Side-chain substitutions in a minibinder against a bacterial peptidase inhibitor

An arginine on a surface loop marks this site on the target, a peptidase inhibitor from Pseudonocardiaceae. Beside it run glycine-rich strands, followed by a loop bearing a glutamine and a tyrosine. The binder is a helical protein of 75 residues. All structures and outcomes here are computer predictions, and none is measured.

Target sequence: MRHISRVTKPVVVAALGLAGALGATAPASAQSAPAAAYNCTPGYFCMYSGWKGGGHRCQYRDNTPNTADACSFIRAGEPVRSVWNGTGKTATYYTNTNYHHRVGSTKPGHGGNLQGDYQIRSIKF

Starting binder sequence: QQQQLLQELRRLLNQYGNGKDEFTDKQIRAVMYRSPEVYRHYRRLKRRLREKFASDGDEYTKDEIMAAFQEVLEQ

In silico complex, binder last:
Amino acid sequence: MRHISRVTKPVVVAALGLAGALGATAPASAQSAPAAAYNCTPGYFCMYSGWKGGGHRCQYRDNTPNTADACSFIRAGEPVRSVWNGTGKTATYYTNTNYHHRVGSTKPGHGGNLQGDYQIRSIKF
Amino acid sequence: QQQQLLQELRRLLNQYGNGKDEFTDKQIRAVMYRSPEVYRHYRRLKRRLREKFASDGDEYTKDEIMAAFQEVLEQ
Repeated sequence: MRHISRVTKPVVVAALGLAGALGATAPASAQSAPAAAYNCTPGYFCMYSGWKGGGHRCQYRDNTPNTADACSFIRAGEPVRSVWNGTGKTATYYTNTNYHHRVGSTKPGHGGNLQGDYQIRSIKF
Repeated sequence: QQQQLLQELRRLLNQYGNGKDEFTDKQIRAVMYRSPEVYRHYRRLKRRLREKFASDGDEYTKDEIMAAFQEVLEQ
């Protein structure tokens, strides 16, 4: 019996047979900014051209010395307005390529709006 | 909407932050202490910074501080 401290309800034992009837208790990992609203691919760090996970999305899971290589809104000059870290590592992000000029970081399972007036041009995990 | 407090914290960081872009917990406290209305949120801000961000060299960026403060005010 792990740390299931939420009494929210519901557990029910079912005679239906398989684990499906128990309704897996989801980890409560996404409460500080609703991860579902961000629609970030699990295992990725996601950055967005809109607020609260809106606009266009780009995603990364490895050290990225230049985000523009795989992100059309960065090439188009749009700022990053929000982020979500779906990886298991802290993501550190920079306004310059090649990990120069650190502007922030985000621990696993966290995310939210940035100031919205800069781009993220490199990311380190 | 707590836009006045957000603008005030940004102003304090700019005015009393000695041109720095990154701040320690003690520096954040000292800056916020200049305004009672801002300072009353210091403990919640400190907790949010620790929960959400990895400090670099014991410091948080101004952008991290402002993002966390906005979240504290929206609670």

The starting binder meets the site mainly through the end of its third helix, the following loop and its fourth helix. Each round alters the working design, the best binder so far, and is compared with it.

Round 1 puts tyrosine in place of Phe53, which probably leaves the binder holding the target about as tightly. Either ring, in the binder's loop, only grazes the target's Ser105 and Lys107, and the added hydroxyl finds no partner there. The working design keeps phenylalanine.

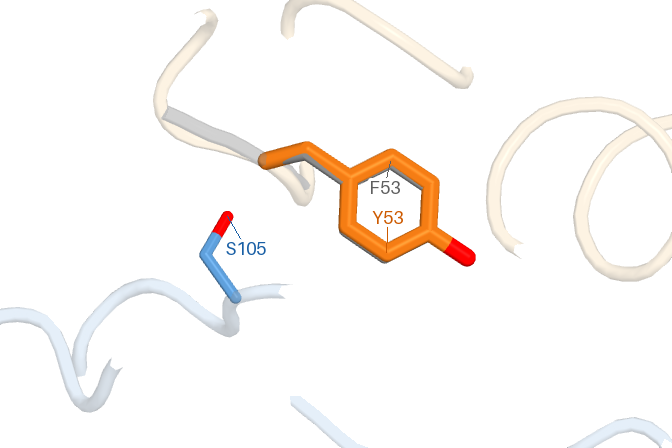
Tyrosine in place of Phe53 near Ser105, with the old side chain gray, the new one orange and target residues blue. Throughout, dashed lines are the polar contacts of just the one model drawn; the text follows the consensus of the predictions, so the two can differ.

In round 2, owing to aspartate in place of Ala54 and valine in place of Asp56, the complex is predicted to weaken greatly, with no reliable pose. In the working design's loop, the Ala54 backbone hydrogen-bonds to the target's Arg102 and Ser105, while Asp56 rests against Arg102. Valine removes a negative charge beside that arginine, a plausible cost, but the two effects cannot be separated.

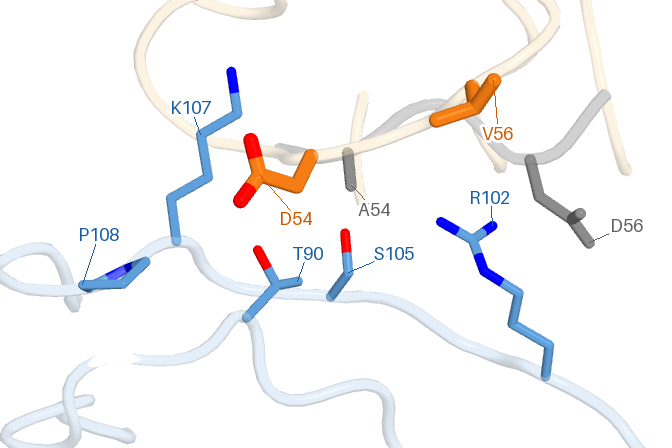
Aspartate at 54 and valine at 56, overlaid on the earlier pose near target Arg102, Ser105 and Lys107.

In round 3, predicted affinity following tyrosine in place of Glu64 falls far below that of the working design, and the pose becomes uncertain. From the fourth helix, Glu64 forms a salt bridge with the target's Arg102, lies against Gly104 and hydrogen-bonds to the backbone and side chain of Ser105. A bulky neutral ring presumably cannot do a carboxylate's work here.

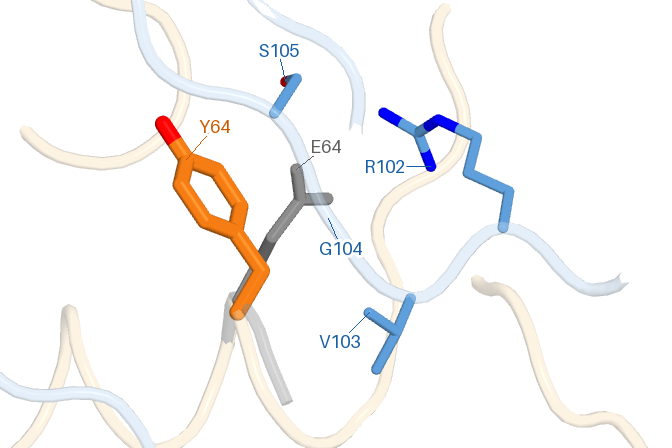
Tyrosine in place of Glu64, overlaid on the earlier pose near target Arg102, Gly104 and Ser105.

Round 4, with alanine in place of Lys26 and aspartate in place of Ala54, yields what is expected to be a much weaker binder, without a settled pose. Lys26, in the second helix, has no lasting contact with the target, and Ala54 bonds through its backbone, which aspartate shares. The contacts do not explain the loss.

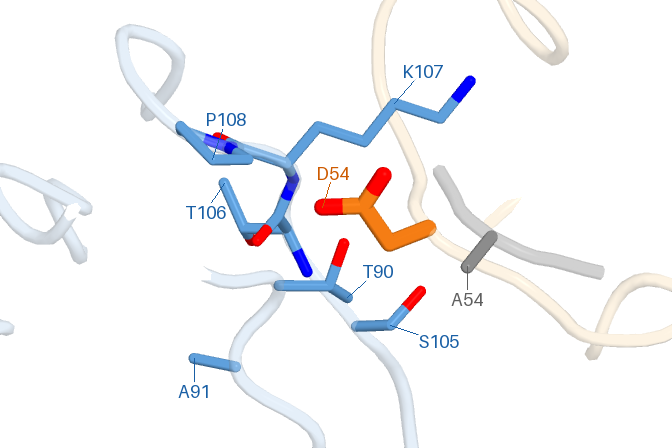
Aspartate in place of Ala54, overlaid on the earlier pose near target Thr90, Ser105 and Lys107.

Round 5 puts glutamine in place of Phe53, which probably leaves the binder attached far less tightly, and no dependable pose emerges. Phe53 scarcely reaches the target, so lost contact is an unlikely cause. Since tyrosine is tolerated, a large ring may support the binder's own loop in a way that a flexible polar chain cannot.

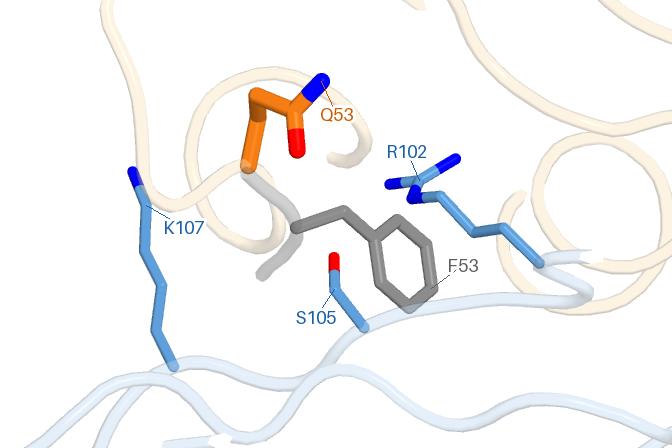
Glutamine in place of Phe53, overlaid on the earlier pose near target Arg102, Ser105 and Lys107.

In round 6, owing to lysine in place of Arg50 and asparagine in place of Asp56, the modelled complex weakens sharply and loses its defined pose. Arg50, in the third helix, bonds to the target's Lys107 through its backbone, and lysine conserves its charge. Asparagine keeps the shape of Asp56 but not its charge beside the target's Arg102. As in round 2, that neutralization is a suspect, though it is not tested alone.

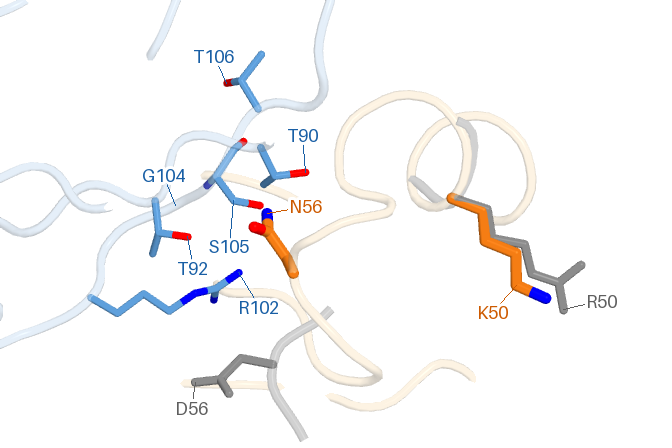
Lysine at 50 and asparagine at 56, overlaid on the earlier pose near target Arg102, Ser105 and Thr106.

In round 7, computed affinity following arginine in place of Glu64 decreases steeply, and the binder cannot be placed with confidence. The salt-bridge partner of the target's Arg102 becomes a like charge, poorly suited also to accepting hydrogen bonds from Ser105. Together with round 3, this suggests that the position needs its carboxylate.

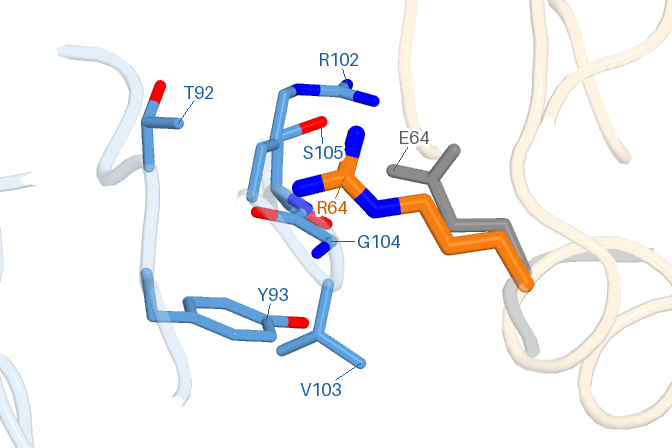
Arginine in place of Glu64, overlaid on the earlier pose near target Arg102, Gly104 and Ser105.

Round 8, with tyrosine in place of Asp63 and phenylalanine in place of Glu64, gives a far weaker binder in the prediction, with no reliable pose. Asp63 lies against the target's Val103, Gln115 and Tyr118, close to the like charge of Asp117. Any relief of that repulsion may be outweighed by losing the Glu64 carboxylate, so little is learned about position 63.

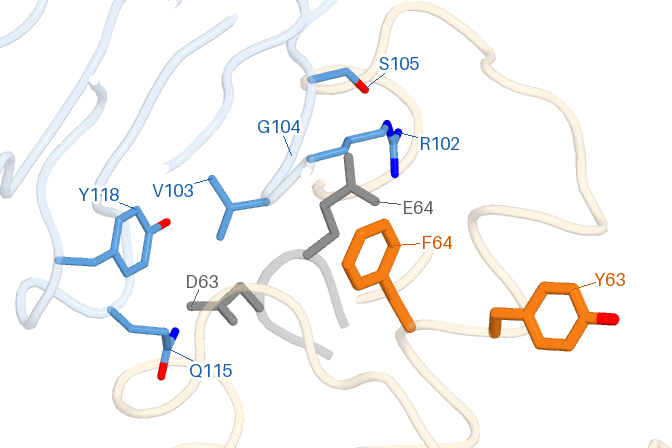
Tyrosine at 63 and phenylalanine at 64, overlaid on the earlier pose near target Arg102, Gln115 and Tyr118.

Round 9 puts histidine in place of Phe53 and glutamine in place of Asp63, probably leaving the binder much less tightly bound, and the pose is unresolved. Glutamine removes the charge near the target's Asp117, while histidine puts a smaller, polar ring in the binder's loop. Either could be responsible, although round 5 already shows position 53 to be sensitive.

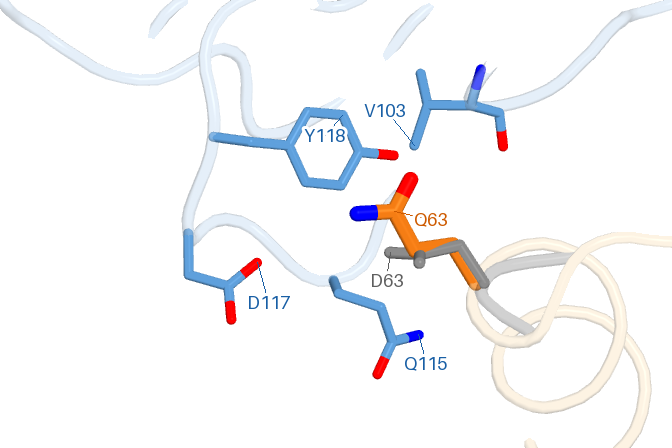
Glutamine in place of Asp63, overlaid on the earlier pose near target Gln115, Asp117 and Tyr118.

In round 10, owing to aspartate in place of Ala54 and glutamine in place of Ala67, the complex is predicted to strengthen. Asp54 keeps the backbone bonds to the target's Arg102 and Ser105. On the fourth helix, Ala67 only brushes the target's Asn113 and Gln115, whereas the longer Gln67 packs against both and against Gly112, and hydrogen-bonds to the Asn113 backbone.

The pose shifts, and the binder's Asp63 and Gln70 gain hydrogen bonds to the backbone and side chain of the target's Gln115, respectively. Meanwhile Arg10 loses its bond to Gln115, and Lys52 and Asp63 lose their packing on the target's Gly111 and Val103. The new contacts point toward Gln67, but neither substitution is isolated. Both enter the working design, showing that Asp54, present in rounds 2 and 4, can be accommodated.

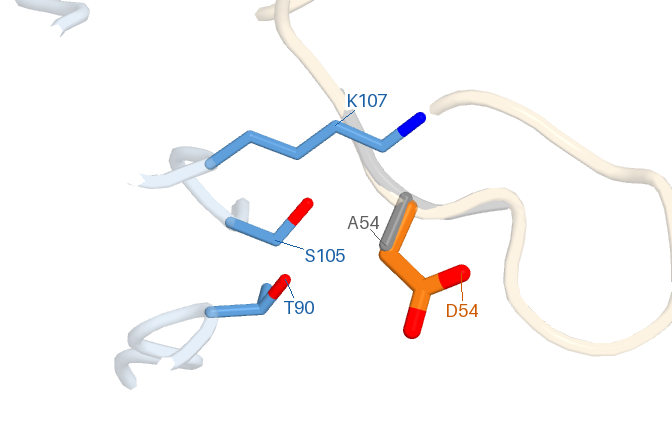
Aspartate in place of Ala54 near target Thr90, Ser105 and Lys107.

In round 11, predicted affinity following glutamate in place of Ala30 and valine in place of Lys52 drops far below that of the new working design. Position 30, in the second helix, makes no steady target contact either way. Val52, in the third, preserves the backbone pairing with the target's Lys107 and the packing on His110, but has no amino group to bond to the Gly111 backbone. The binder's Gln67 also loses its bond to Asn113. The lysine's reach plausibly matters, though an effect of Glu30 is not excluded.

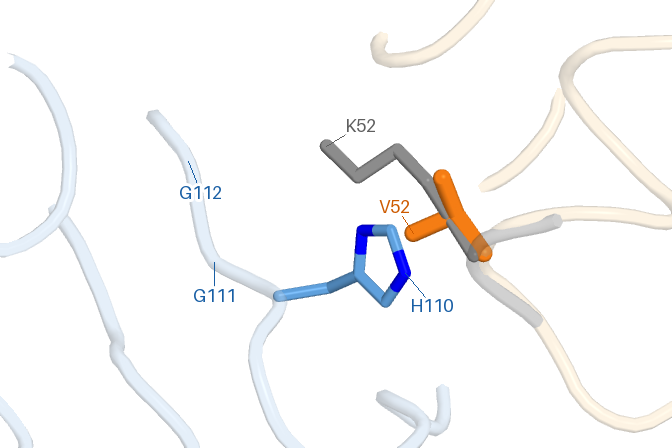
Valine in place of Lys52 near target His110, Gly111 and Gly112.

Round 12, with serine in place of Glu51 and asparagine in place of Asp63, leaves a binder expected to be weaker. Ser51 retains the backbone bond to the target's His110. Asp63 now hydrogen-bonds to the target's Tyr118 and the backbone of Gln115 and Gly116, whereas Asn63 merely rests on Val103 and Tyr118. The binder's Asp54 and Asp56 also lose contacts with Arg102, and Gln67 trades the target's Gly112 for Leu114, although Arg10 regains Gln115. A carboxylate, the better hydrogen-bond acceptor, seems to suit this target loop despite nearby Asp117.

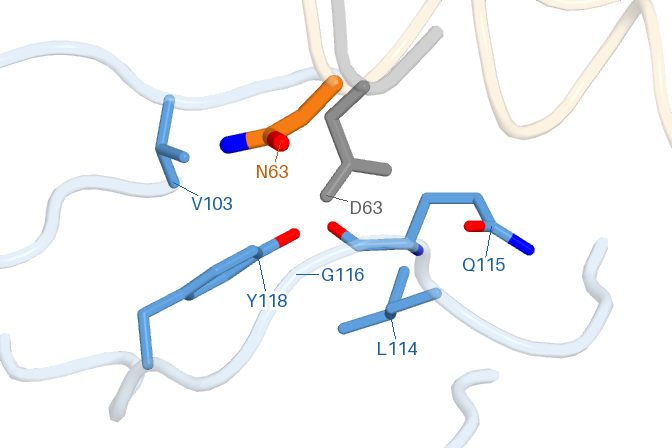
Asparagine in place of Asp63 near target Gln115, Gly116 and Tyr118.

Round 13 puts glutamate in place of Arg50 and leucine in place of Met66, which probably leaves the binder gripping the target more tightly. Glu50 keeps the backbone bond to the target's Lys107. Leu66, on the fourth helix, packs against the target's Gln115 as methionine does, while Gln67 no longer does so. Negative charge may suit this basic stretch of the target, and leucine is less flexible than methionine, but no new contact explains the gain. Both are carried forward.

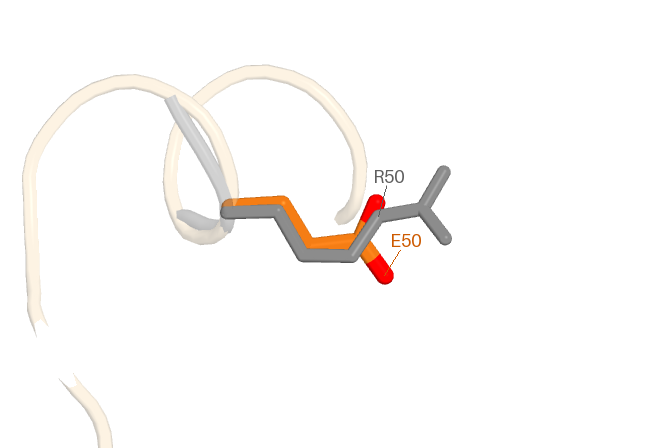
Glutamate in place of Arg50, with no target residue close enough to be drawn.

In round 14, owing to glutamine in place of Glu22, the modelled complex strengthens. Both side chains, on an earlier binder loop, make only glancing contact with the target's Arg102. Removing an acid near an arginine is not an obvious advantage, and the contacts offer no explanation. Gln22 joins the working design.

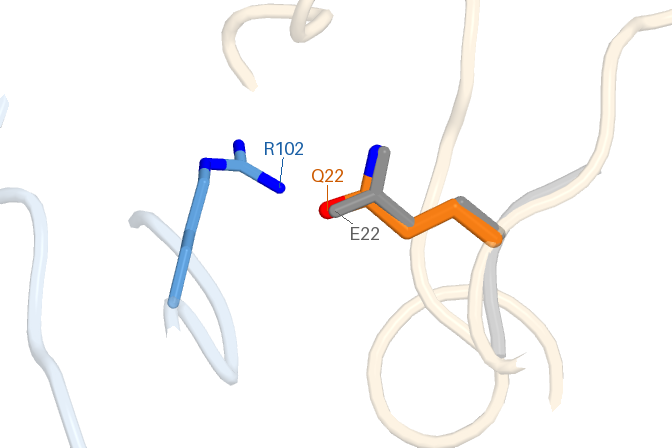
Glutamine in place of Glu22 near target Arg102.

In round 15, computed affinity following serine in place of Lys52 and tyrosine in place of Ser55 decreases greatly, and no trustworthy pose remains. Serine is probably too short to reproduce the lysine's contacts with the target's His110 and Gly111. Tyrosine adds bulk to the binder's loop where Ser55 just skims the target's Arg102, so either could contribute.

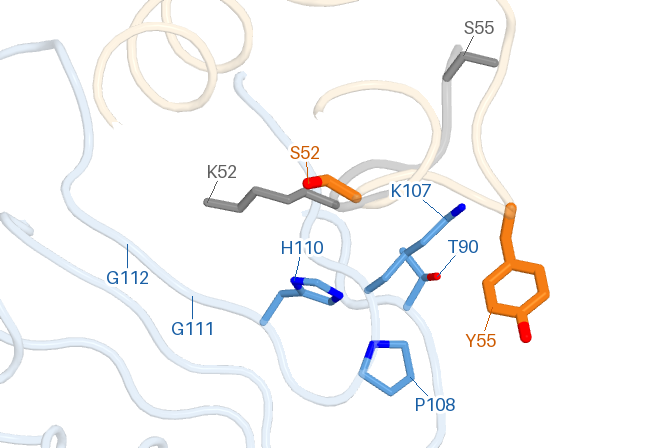
Serine at 52 and tyrosine at 55, overlaid on the earlier pose near target Lys107, His110 and Gly111.

Round 16, with serine in place of Asp56 and aspartate in place of Glu64, produces a much weaker predicted binder with no clear pose. Both positions meet the target's Arg102. Serine removes one charge, and aspartate holds the other on a shorter arm that may not span Arg102 and Ser105. The pairing leaves open whether length alone matters at 64.

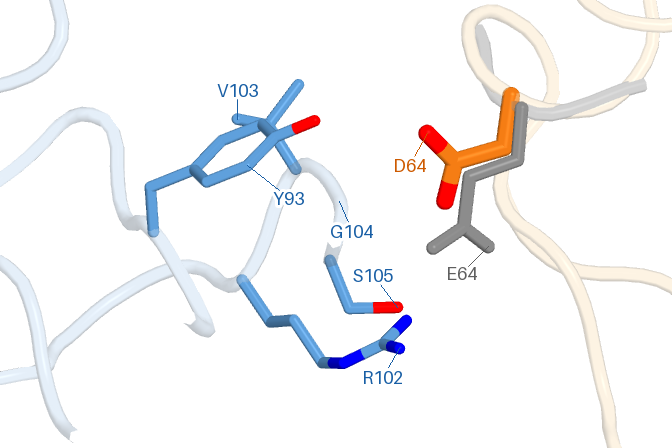
Aspartate in place of Glu64, overlaid on the earlier pose near target Arg102, Gly104 and Ser105.

Round 17 puts histidine in place of Phe53, this time alone, and probably leaves the binder far less tightly attached, with an undetermined pose. Phe53 only skirts the target's Ser105, Thr106 and Lys107. Since tyrosine is tolerated but glutamine and histidine are not, the binder's loop appears to need a large, mostly nonpolar ring.

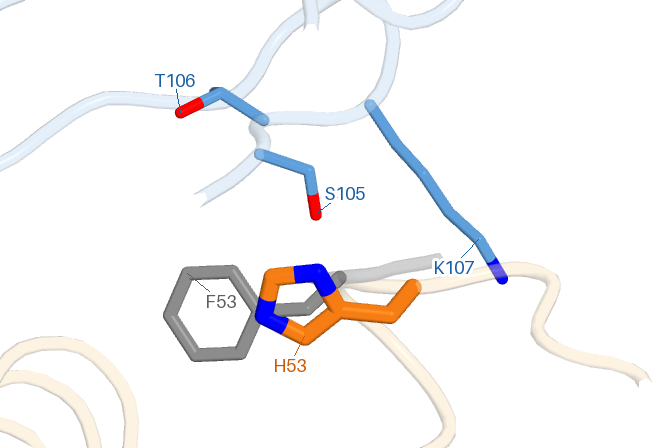
Histidine in place of Phe53, overlaid on the earlier pose near target Ser105, Thr106 and Lys107.

In round 18, owing to threonine in place of Arg10 and aspartate in place of Lys52, the complex is expected to weaken severely, and its pose is in doubt. Arg10, on the first helix, now bonds to the backbone of the target's Gln115, probably beyond threonine's reach. Aspartate cannot donate the lysine's hydrogen bond to the target's Gly111. The two costs cannot be told apart.

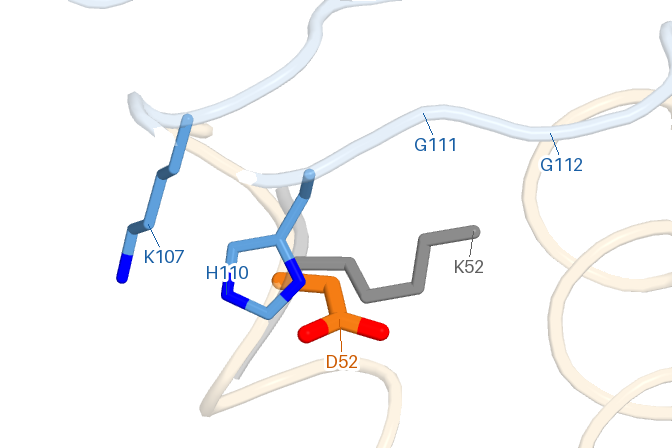
Aspartate in place of Lys52, overlaid on the earlier pose near target Lys107, His110 and Gly111.

In round 19, predicted affinity following histidine in place of Arg10 and isoleucine in place of Asp54 falls far below that of the working design, without a convincing pose. Histidine may be too short to reach the target's Gln115. Asp54 packs against the target's Thr90 and makes backbone bonds to Arg102 and Ser105, which a branched, hydrophobic isoleucine could distort. Neither explanation is tested separately.

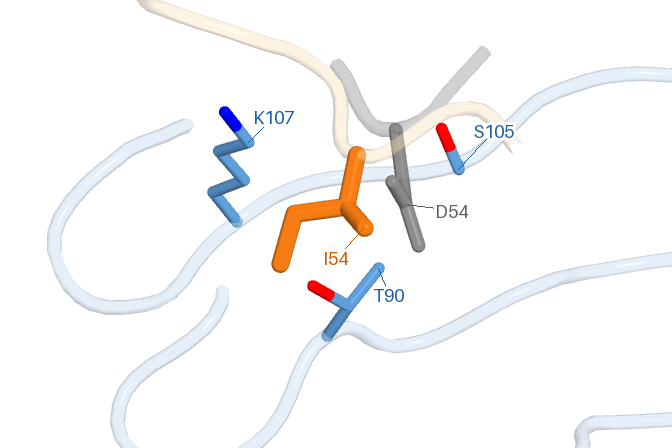
Isoleucine in place of Asp54, overlaid on the earlier pose near target Thr90, Ser105 and Lys107.

The best design overall comes from round 14 and carries Gln22, Glu50, Asp54, Leu66 and Gln67. It is predicted to bind far more strongly than the starting binder, with a confidently modelled interface.

Final binder sequence: QQQQLLQELRRLLNQYGNGKDQFTDKQIRAVMYRSPEVYRHYRRLKRRLEEKFDSDGDEYTKDEILQAFQEVLEQ

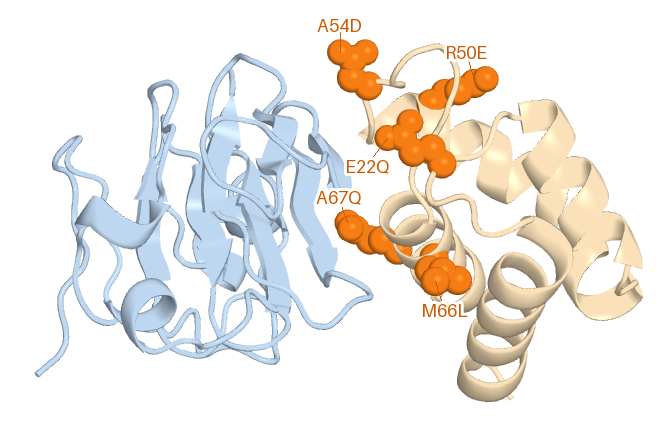
The whole final complex, with the target pale blue, the binder pale orange and side chains that differ from the start as orange spheres.

The predictions favor a largely polar interface built on the target's Arg102 and exposed backbone. The binder's Glu64 has the clearest role, joining Arg102 to Ser105, with Asp56 beside the arginine, the Asp54 backbone bonded to both, and Thr61 bonded to the target's Val103. Position 52 appears to need a long hydrogen-bond donor, lysine, for the target's His110 and Gly111, while backbone at 50 and 52 engages Lys107. Around the target's Gln115, the favored binder residues are aspartate at 63, leucine at 66, glutamine at 70 and arginine at 10, with glutamine at 67 reaching the target's Gly112 and Asn113.

The predictions argue most directly against tyrosine or arginine at binder position 64, and against glutamine or histidine at 53, where phenylalanine or tyrosine is preferred despite little target contact. On the less certain evidence of paired substitutions, they also discourage neutralizing Asp56 or Asp63, putting isoleucine at 54, and shortening Arg10, Lys52 or Glu64.